Interviewer: What is the target, and where does the binder sit?

Designer: It is a bacterial cobalamin-binding protein. A three-helix minibinder of 65 residues lies against its largely hydrophobic helical surface and the neighboring loops. All structures and binding effects here are computed predictions rather than measurements.

Interviewer: The target sequence is: MEEMLLLIRDAITAGDEDAAKKLVGEALKAGLEPRNIMERAMMPAMEDIGERFSRNEAFIPELIVAAAAMQEGMQLLKPLLTAGEKGSGKVVLGTVYGDIHSIGKNLVRMCMEGAGFEVIDLGEDLKTEVFVEAYKEYSPDILGLSALLSSTMQRMKEVIDAVRVIDPSALIMVGGAPVTSDYAIEIGASGYASNAFEAAMNAKELIV

The starting binder is: SKRKEFEERLASEAERLLKMFESGEITFEEFYKRFEPLMQEVDEGEDYGLQFMFQLILSKAKQLQ

Predicted complex (target, then binder):
Amino acid sequence: MEEMLLLIRDAITAGDEDAAKKLVGEALKAGLEPRNIMERAMMPAMEDIGERFSRNEAFIPELIVAAAAMQEGMQLLKPLLTAGEKGSGKVVLGTVYGDIHSIGKNLVRMCMEGAGFEVIDLGEDLKTEVFVEAYKEYSPDILGLSALLSSTMQRMKEVIDAVRVIDPSALIMVGGAPVTSDYAIEIGASGYASNAFEAAMNAKELIV
Amino acid sequence: SKRKEFEERLASEAERLLKMFESGEITFEEFYKRFEPLMQEVDEGEDYGLQFMFQLILSKAKQLQ
């Protein structure tokens, strides 16, 4: 079973679409859980190529072929991930007021669902009271906020403060292009994520 | 193929924007304003591999900021 995961990882990093599709299919027939294939093969492969890319040891052509190989495996895994394991907790997601962008949330949702979270996506351009009412209604284990403009990310502090009036122990994660880990600390967020993979992993760590 | 052509166009545009940012020709805010429509095209589809790729590109740009 560990051998199959390593083979999938290698196929994706090599950009071998046919091997990735075949090996993921064989892993599923062998009884490997779709979530384990995602977390132990698919995501580590993309993380590896991403680290090399950040160090200028891989370039966009290498990302393209790895992405294509990952896509072949994902076509088999996606339907199973949304029907599969549950029980990690409940996450409510939303983008703050003045910000209508939904970019990256589809991927965050899939990664969170793949990690076993139930995800409730409130949408975009949400006023603070919407987050507060959703928090009361859904009682999520984690509230996730995103802001995609520097001009709107100050709204996240308003939401954090308002939710913490209702529940002082609320676990609130923040992310989005202009958001840094330093800013997350400054506004009192419980966690920060710079990408969808990190969001799912950090969310699991928060609820331990 | 049509998918390959789509991938190549989006990747070429993303690479161009990243190089402009890395060289200091544009700010991160200018990079993101141009990069965001490309991400939106990808997010509206079901190509999760491209979605990951674009997240990796954005992550590198944020890291260099």

What does the first step, Asp47Asn+Ser59Asp, do?

Designer: Binder Asp47, in a loop, rests against target Gln71; Ser59, in helix 3, has no stable partner. Computed binding goes up, so both edits stay. Asn47 keeps that contact and Asp59 makes none, but binder Arg3 gains a salt bridge to target Glu17 and contacts with Ala68 and Gln71. The benefit may be indirect.

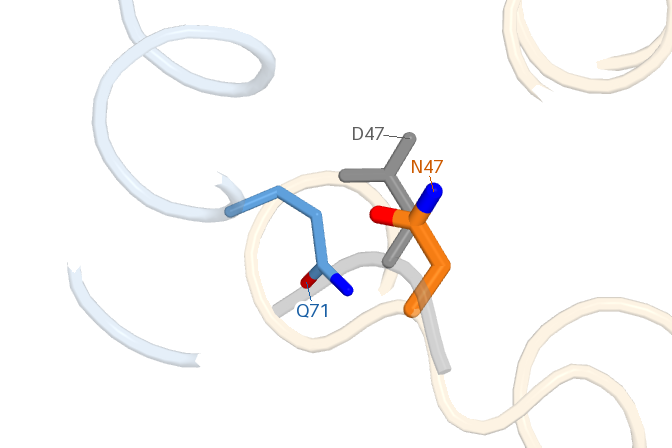
Asp47Asn beside target Gln71, with the old side chain gray, the new one orange and target residues blue. In every panel, a dashed line is a polar contact in that particular model; the description keeps to bonds found in a majority of the models.

Interviewer: What about Gly49Ala+Leu56Ile in helix 3?

Designer: Gly49's backbone hydrogen-bonds to target Gln71, and Leu56 touches target Gly50 and Leu63. This underperforms the best design so far in silico. Both new residues add contacts, but binder Arg3 loses its salt bridge and binder Phe52 leaves target Met46, suggesting disturbed seating.

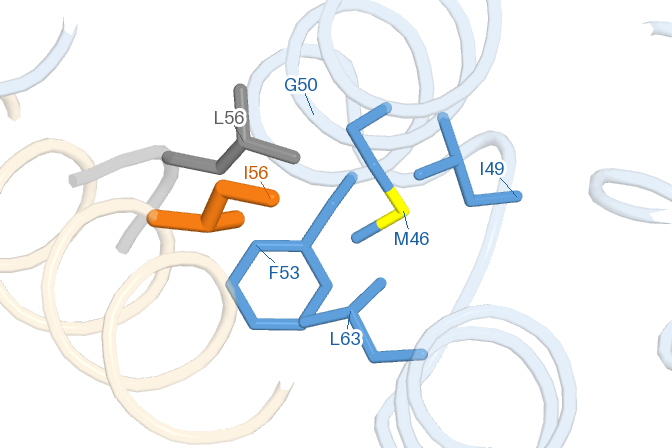
Leu56Ile among target Gly50, Phe53 and Leu63.

Interviewer: And Glu36Asp+Asp59Thr?

Designer: Glu36, in helix 2, grazes target Ile100; Asp59 has no partner. Computed binding hardly moves, and neither edit is kept. Asp36 only brushes the target and Thr59 stays free, so little seems at stake.

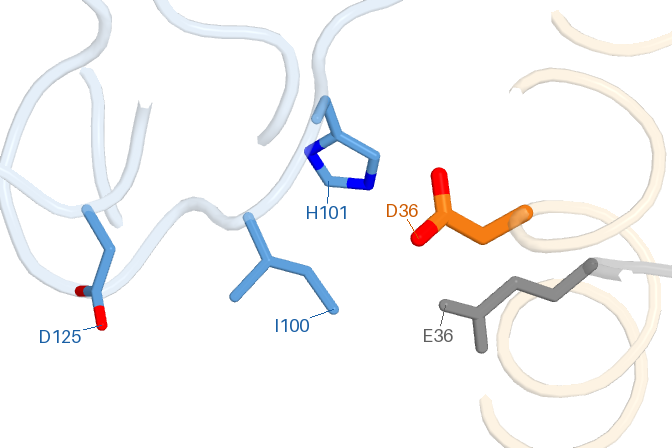
Glu36Asp near target Ile100, His101 and Asp125.

Interviewer: How does Gln55Glu+Leu56Phe fare?

Designer: In helix 3, Gln55 skims target Ile103, while Leu56 meets target Gly50 and Leu63. The variant is predicted to bind more tightly and becomes the best design so far. Phe56 additionally reaches target Met46 and Phe53. Glu55 hydrogen-bonds to the backbone of target Ser102 and Ile103, and both it and binder Asp59 touch target His101. The ring probably fills hydrophobic space while the carboxylate accepts backbone hydrogen bonds, though their contributions cannot be separated.

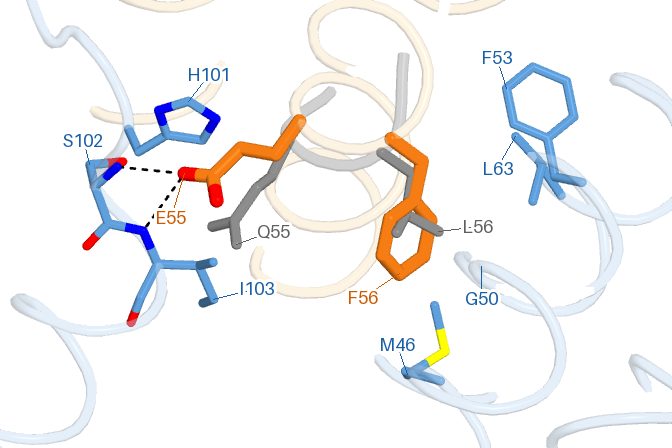
Gln55Glu+Leu56Phe with target Met46, Phe53, His101, Ser102 and Ile103.

Interviewer: What happens with Phe35Ile+Gln63Arg?

Designer: Phe35, in helix 2, has no steady target partner; Gln63, in helix 3, hydrogen-bonds to target Ser54. Computed binding goes down. Arg63 retains that bond, but binder Asp59 loses its hydrogen bond to target His101. Shrinking residue 35 might alter the binder's internal packing.

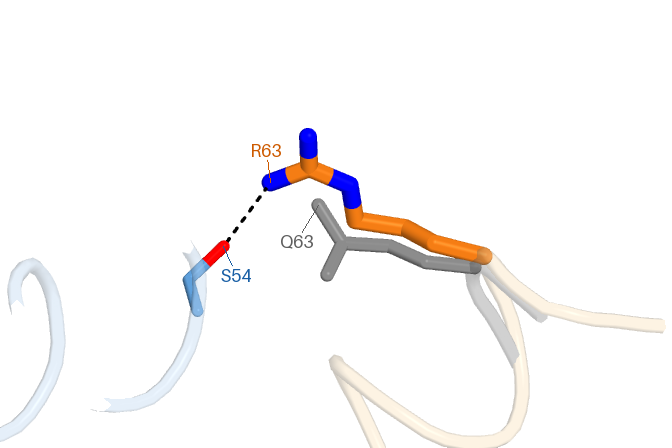
Gln63Arg beside target Ser54, with the old binder overlaid on the new pose.

Interviewer: And Leu50Tyr+Gln51Trp, in helix 3?

Designer: Leu50 brushes target Ala67; Gln51 touches target Ile103 and hydrogen-bonds to Asn106. Computed binding drops sharply. Tyr50 meets target Ala67, Ala68 and Gln71, and Trp51 meets target Asn106 and Leu107, but the hydrogen bond disappears and the binder shifts. The rings probably demand too much room.

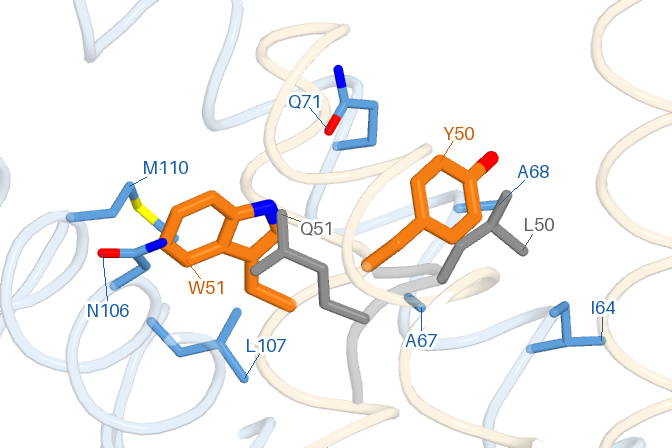
Leu50Tyr+Gln51Trp with target Ala67, Ala68, Gln71, Asn106 and Leu107.

Interviewer: What about Leu10Met+Met53Leu?

Designer: Leu10, in helix 1, is off the interface; Met53, in helix 3, lies against target Leu63 and Ile64. Predicted binding is about level, so neither edit stays. Leu53 retains only Leu63, and these conservative hydrophobic swaps appear tolerated.

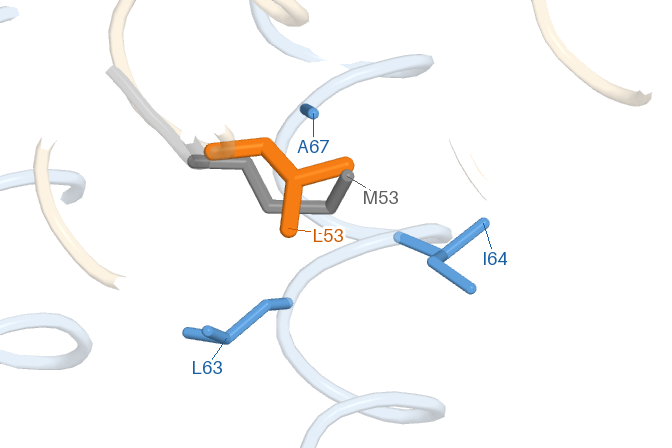
Met53Leu near target Leu63, Ile64 and Ala67.

Interviewer: What does Tyr32Phe+Tyr48Val do?

Designer: Tyr32, in helix 2, touches target Ile100. Tyr48, opening helix 3, contacts target Met74, Ile103 and Met110 and hydrogen-bonds to Lys78. The pair underperforms in silico. Phe32 keeps its contact, but Val48 retains only Met74 and a backbone bond to target Gln71, probably lacking the reach for more.

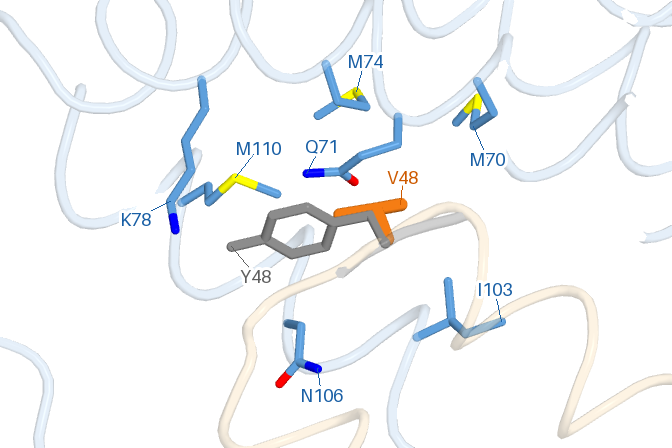
Tyr48Val among target Met74, Lys78, Ile103 and Met110.

Interviewer: And Tyr32Thr+Tyr48Ala?

Designer: Starting from those same tyrosine contacts, computed binding goes down again. Thr32 releases target Ile100, and Ala48 keeps only what valine does. Both steps suggest that position 48 needs a large side chain, though neither isolates it.

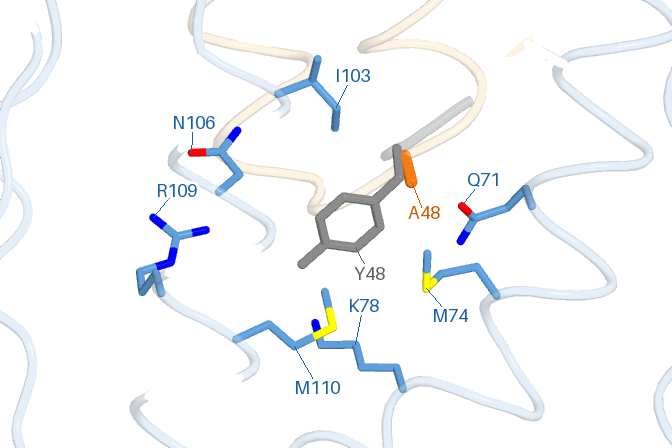
Tyr48Ala among target Gln71, Met74, Lys78 and Met110.

Interviewer: How about Asp59Ala+Lys60Ala, in helix 3?

Designer: Asp59 now hydrogen-bonds to target His101, and Lys60 to target Asn56 and the Phe53 backbone. The variant is predicted to bind more weakly. Only Ala60's touch on Phe53 remains. Methyl groups cannot supply those hydrogen bonds, which plausibly explains the loss.

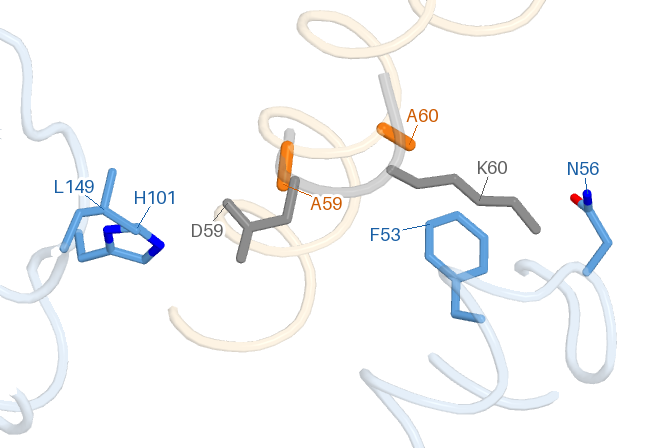
Asp59Ala+Lys60Ala with target Phe53, Asn56 and His101.

Interviewer: What comes of Arg3Gln+Glu7Asp, in helix 1?

Designer: Arg3 forms salt bridges with target Glu17 and Glu72 and bonds to the Ala68 backbone; Glu7 grazes target Ala68 and Gln71. Computed binding falls. Neither replacement holds a contact, probably because this acidic patch suits a long, positive side chain.

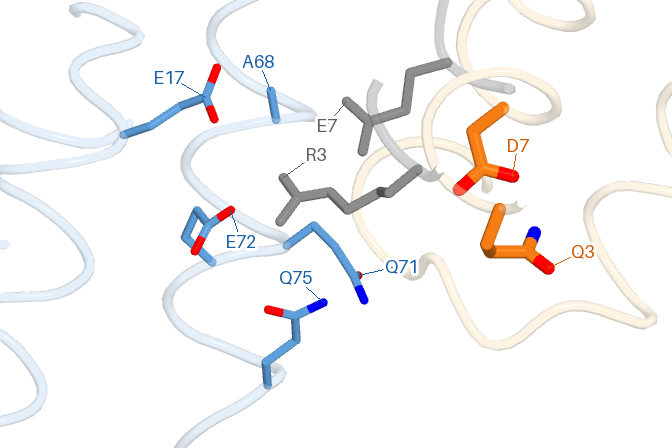
Arg3Gln+Glu7Asp near target Glu17, Ala68, Gln71 and Glu72.

Interviewer: And Ala11Val+Phe56Ile?

Designer: Ala11, in helix 1, sits against target Ile64; Phe56 spans target Met46, Gly50, Phe53 and Leu63. This underperforms in silico. Val11 keeps its partner, but Ile56 misses Met46, and binder Arg3 loses target Glu17. Either the missing ring or added bulk at 11 could be responsible.

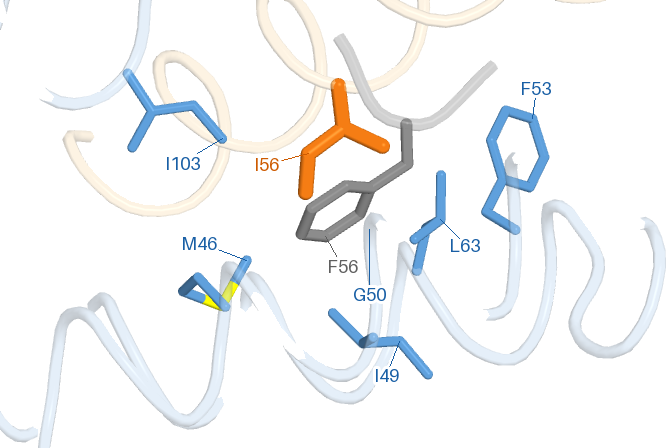
Phe56Ile among target Met46, Gly50, Phe53 and Leu63.

Interviewer: What about Glu55Ala+Phe56Met?

Designer: Glu55 holds the backbone of target Ser102 and Ile103, while Phe56 covers that hydrophobic patch. Weaker binding is predicted. Ala55 has no lasting contact, and Met56 trades target Phe53 for Ile49. Lost hydrogen bonds and lost aromatic packing may both matter.

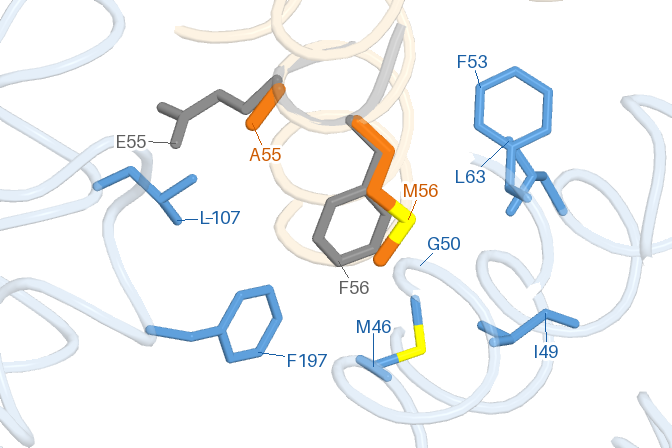
Glu55Ala+Phe56Met near target Met46, Ile49 and Phe53, with the old binder overlaid on the new pose.

Interviewer: How does Leu18Tyr+Leu50Trp turn out?

Designer: Leu18, in helix 1, lightly touches target Phe53 and Ile60; Leu50 brushes target Ala67. Computed binding goes down. Tyr18 settles against both partners and Trp50 covers target Ile64, Ala67, Ala68 and Gln71, but binder Arg3 loses contacts there and with target Glu17. The tryptophan may crowd it out.

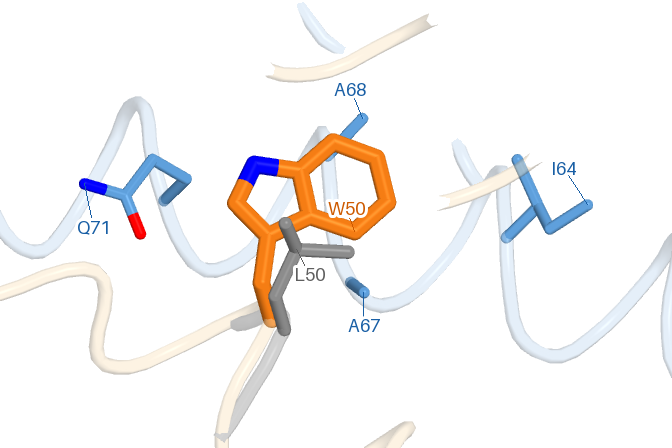
Leu50Trp against target Ile64, Ala67, Ala68 and Gln71.

Interviewer: And Lys4Asn+Ile57Trp?

Designer: Lys4, in helix 1, pairs with target Glu17; Ile57, in helix 3, touches target Phe53. This is predicted to bind far more weakly. Trp57 adds target Ile60 and Leu63, but the binder moves, and neither Asn4 nor binder Arg3 bridges to Glu17. Excess bulk and lost charge are both plausible causes.

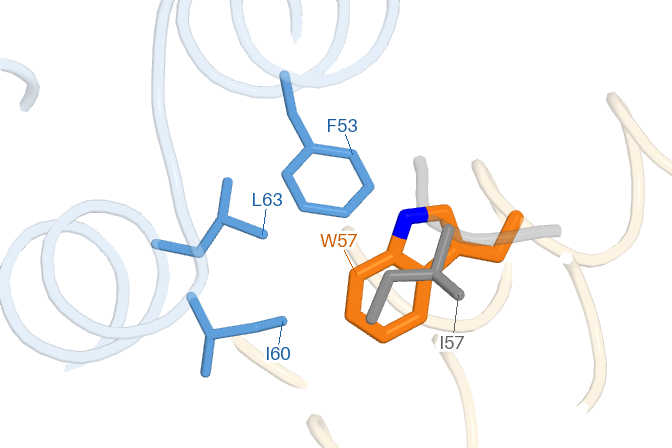
Ile57Trp beside target Phe53, Ile60 and Leu63.

Interviewer: What does Tyr32Leu+Phe56Tyr do?

Designer: Tyr32 rests on target Ile100, and Phe56 on the patch around target Met46. Computed binding is essentially unchanged, so neither edit is kept. Tyr56 preserves the ring contacts and hydrogen-bonds to the Met46 backbone, while Leu32 only skims Ile100. Either ring seems to suit position 56.

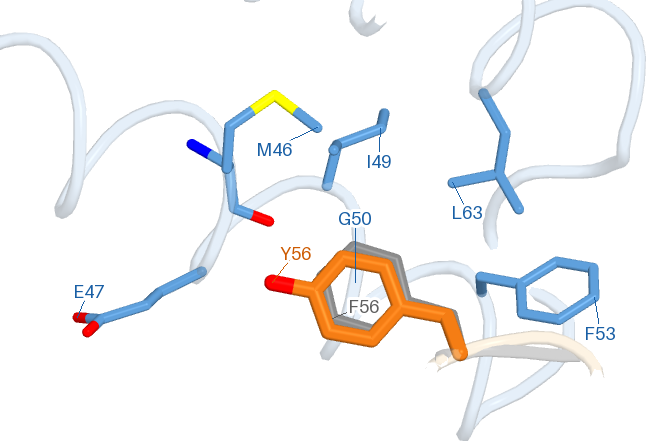
Phe56Tyr among target Met46, Gly50, Phe53 and Leu63.

Interviewer: And Ala11Leu+Asp43Glu?

Designer: Ala11 touches target Ile64. Asp43, in helix 2, hydrogen-bonds to target Ser102 and Asn106, near the like-charged Glu124. The variant underperforms in silico. Leu11 keeps Ile64 while binder Met53 loses it, and Glu43 gives up the Asn106 bond. Both replacements may be too long.

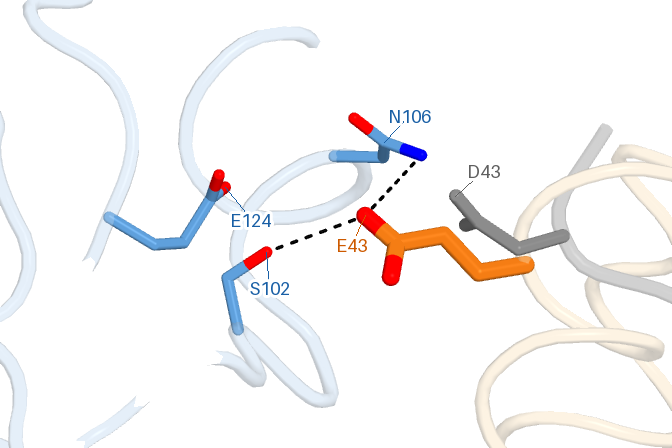
Asp43Glu near target Ser102, Asn106 and Glu124.

Interviewer: Which design is best overall?

Designer: The one carrying Asp47Asn+Gln55Glu+Leu56Phe+Ser59Asp. It is predicted to bind far more tightly than the start, with a confidently modelled interface.

Its sequence is: SKRKEFEERLASEAERLLKMFESGEITFEEFYKRFEPLMQEVDEGENYGLQFMFEFILDKAKQLQ

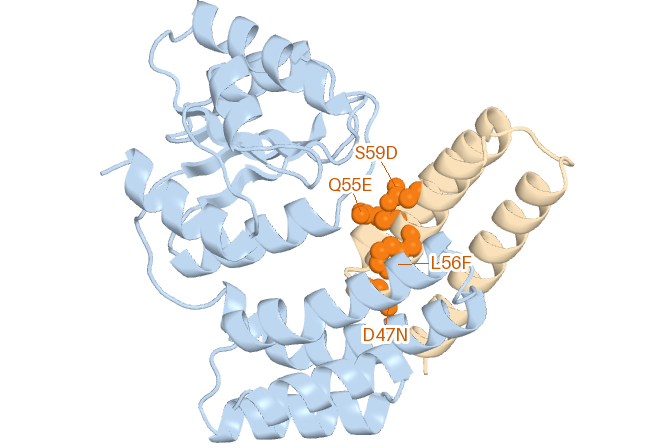
The final complex, with the target pale blue, the binder pale orange and changed side chains as orange spheres.

Interviewer: So what does this target want from a binder?

Designer: The predictions favor a hydrophobic face on binder helix 3: Tyr48, Phe52, Met53 and an aromatic ring at 56 reaching target Met46 and Phe53. Around it they favor polar anchors, with binder Glu55 and Asp59 at the target's His101 loop, Lys60 bonding to target Asn56, and positive Arg3 and Lys4 facing target Glu17.

Because edits come in pairs, individual roles remain inferences. Still, the predictions argue against trimming those anchors or Tyr48, enlarging Ala11, or placing bulky rings at binder positions 50, 51 and 57, where added contacts come with a loosened Arg3.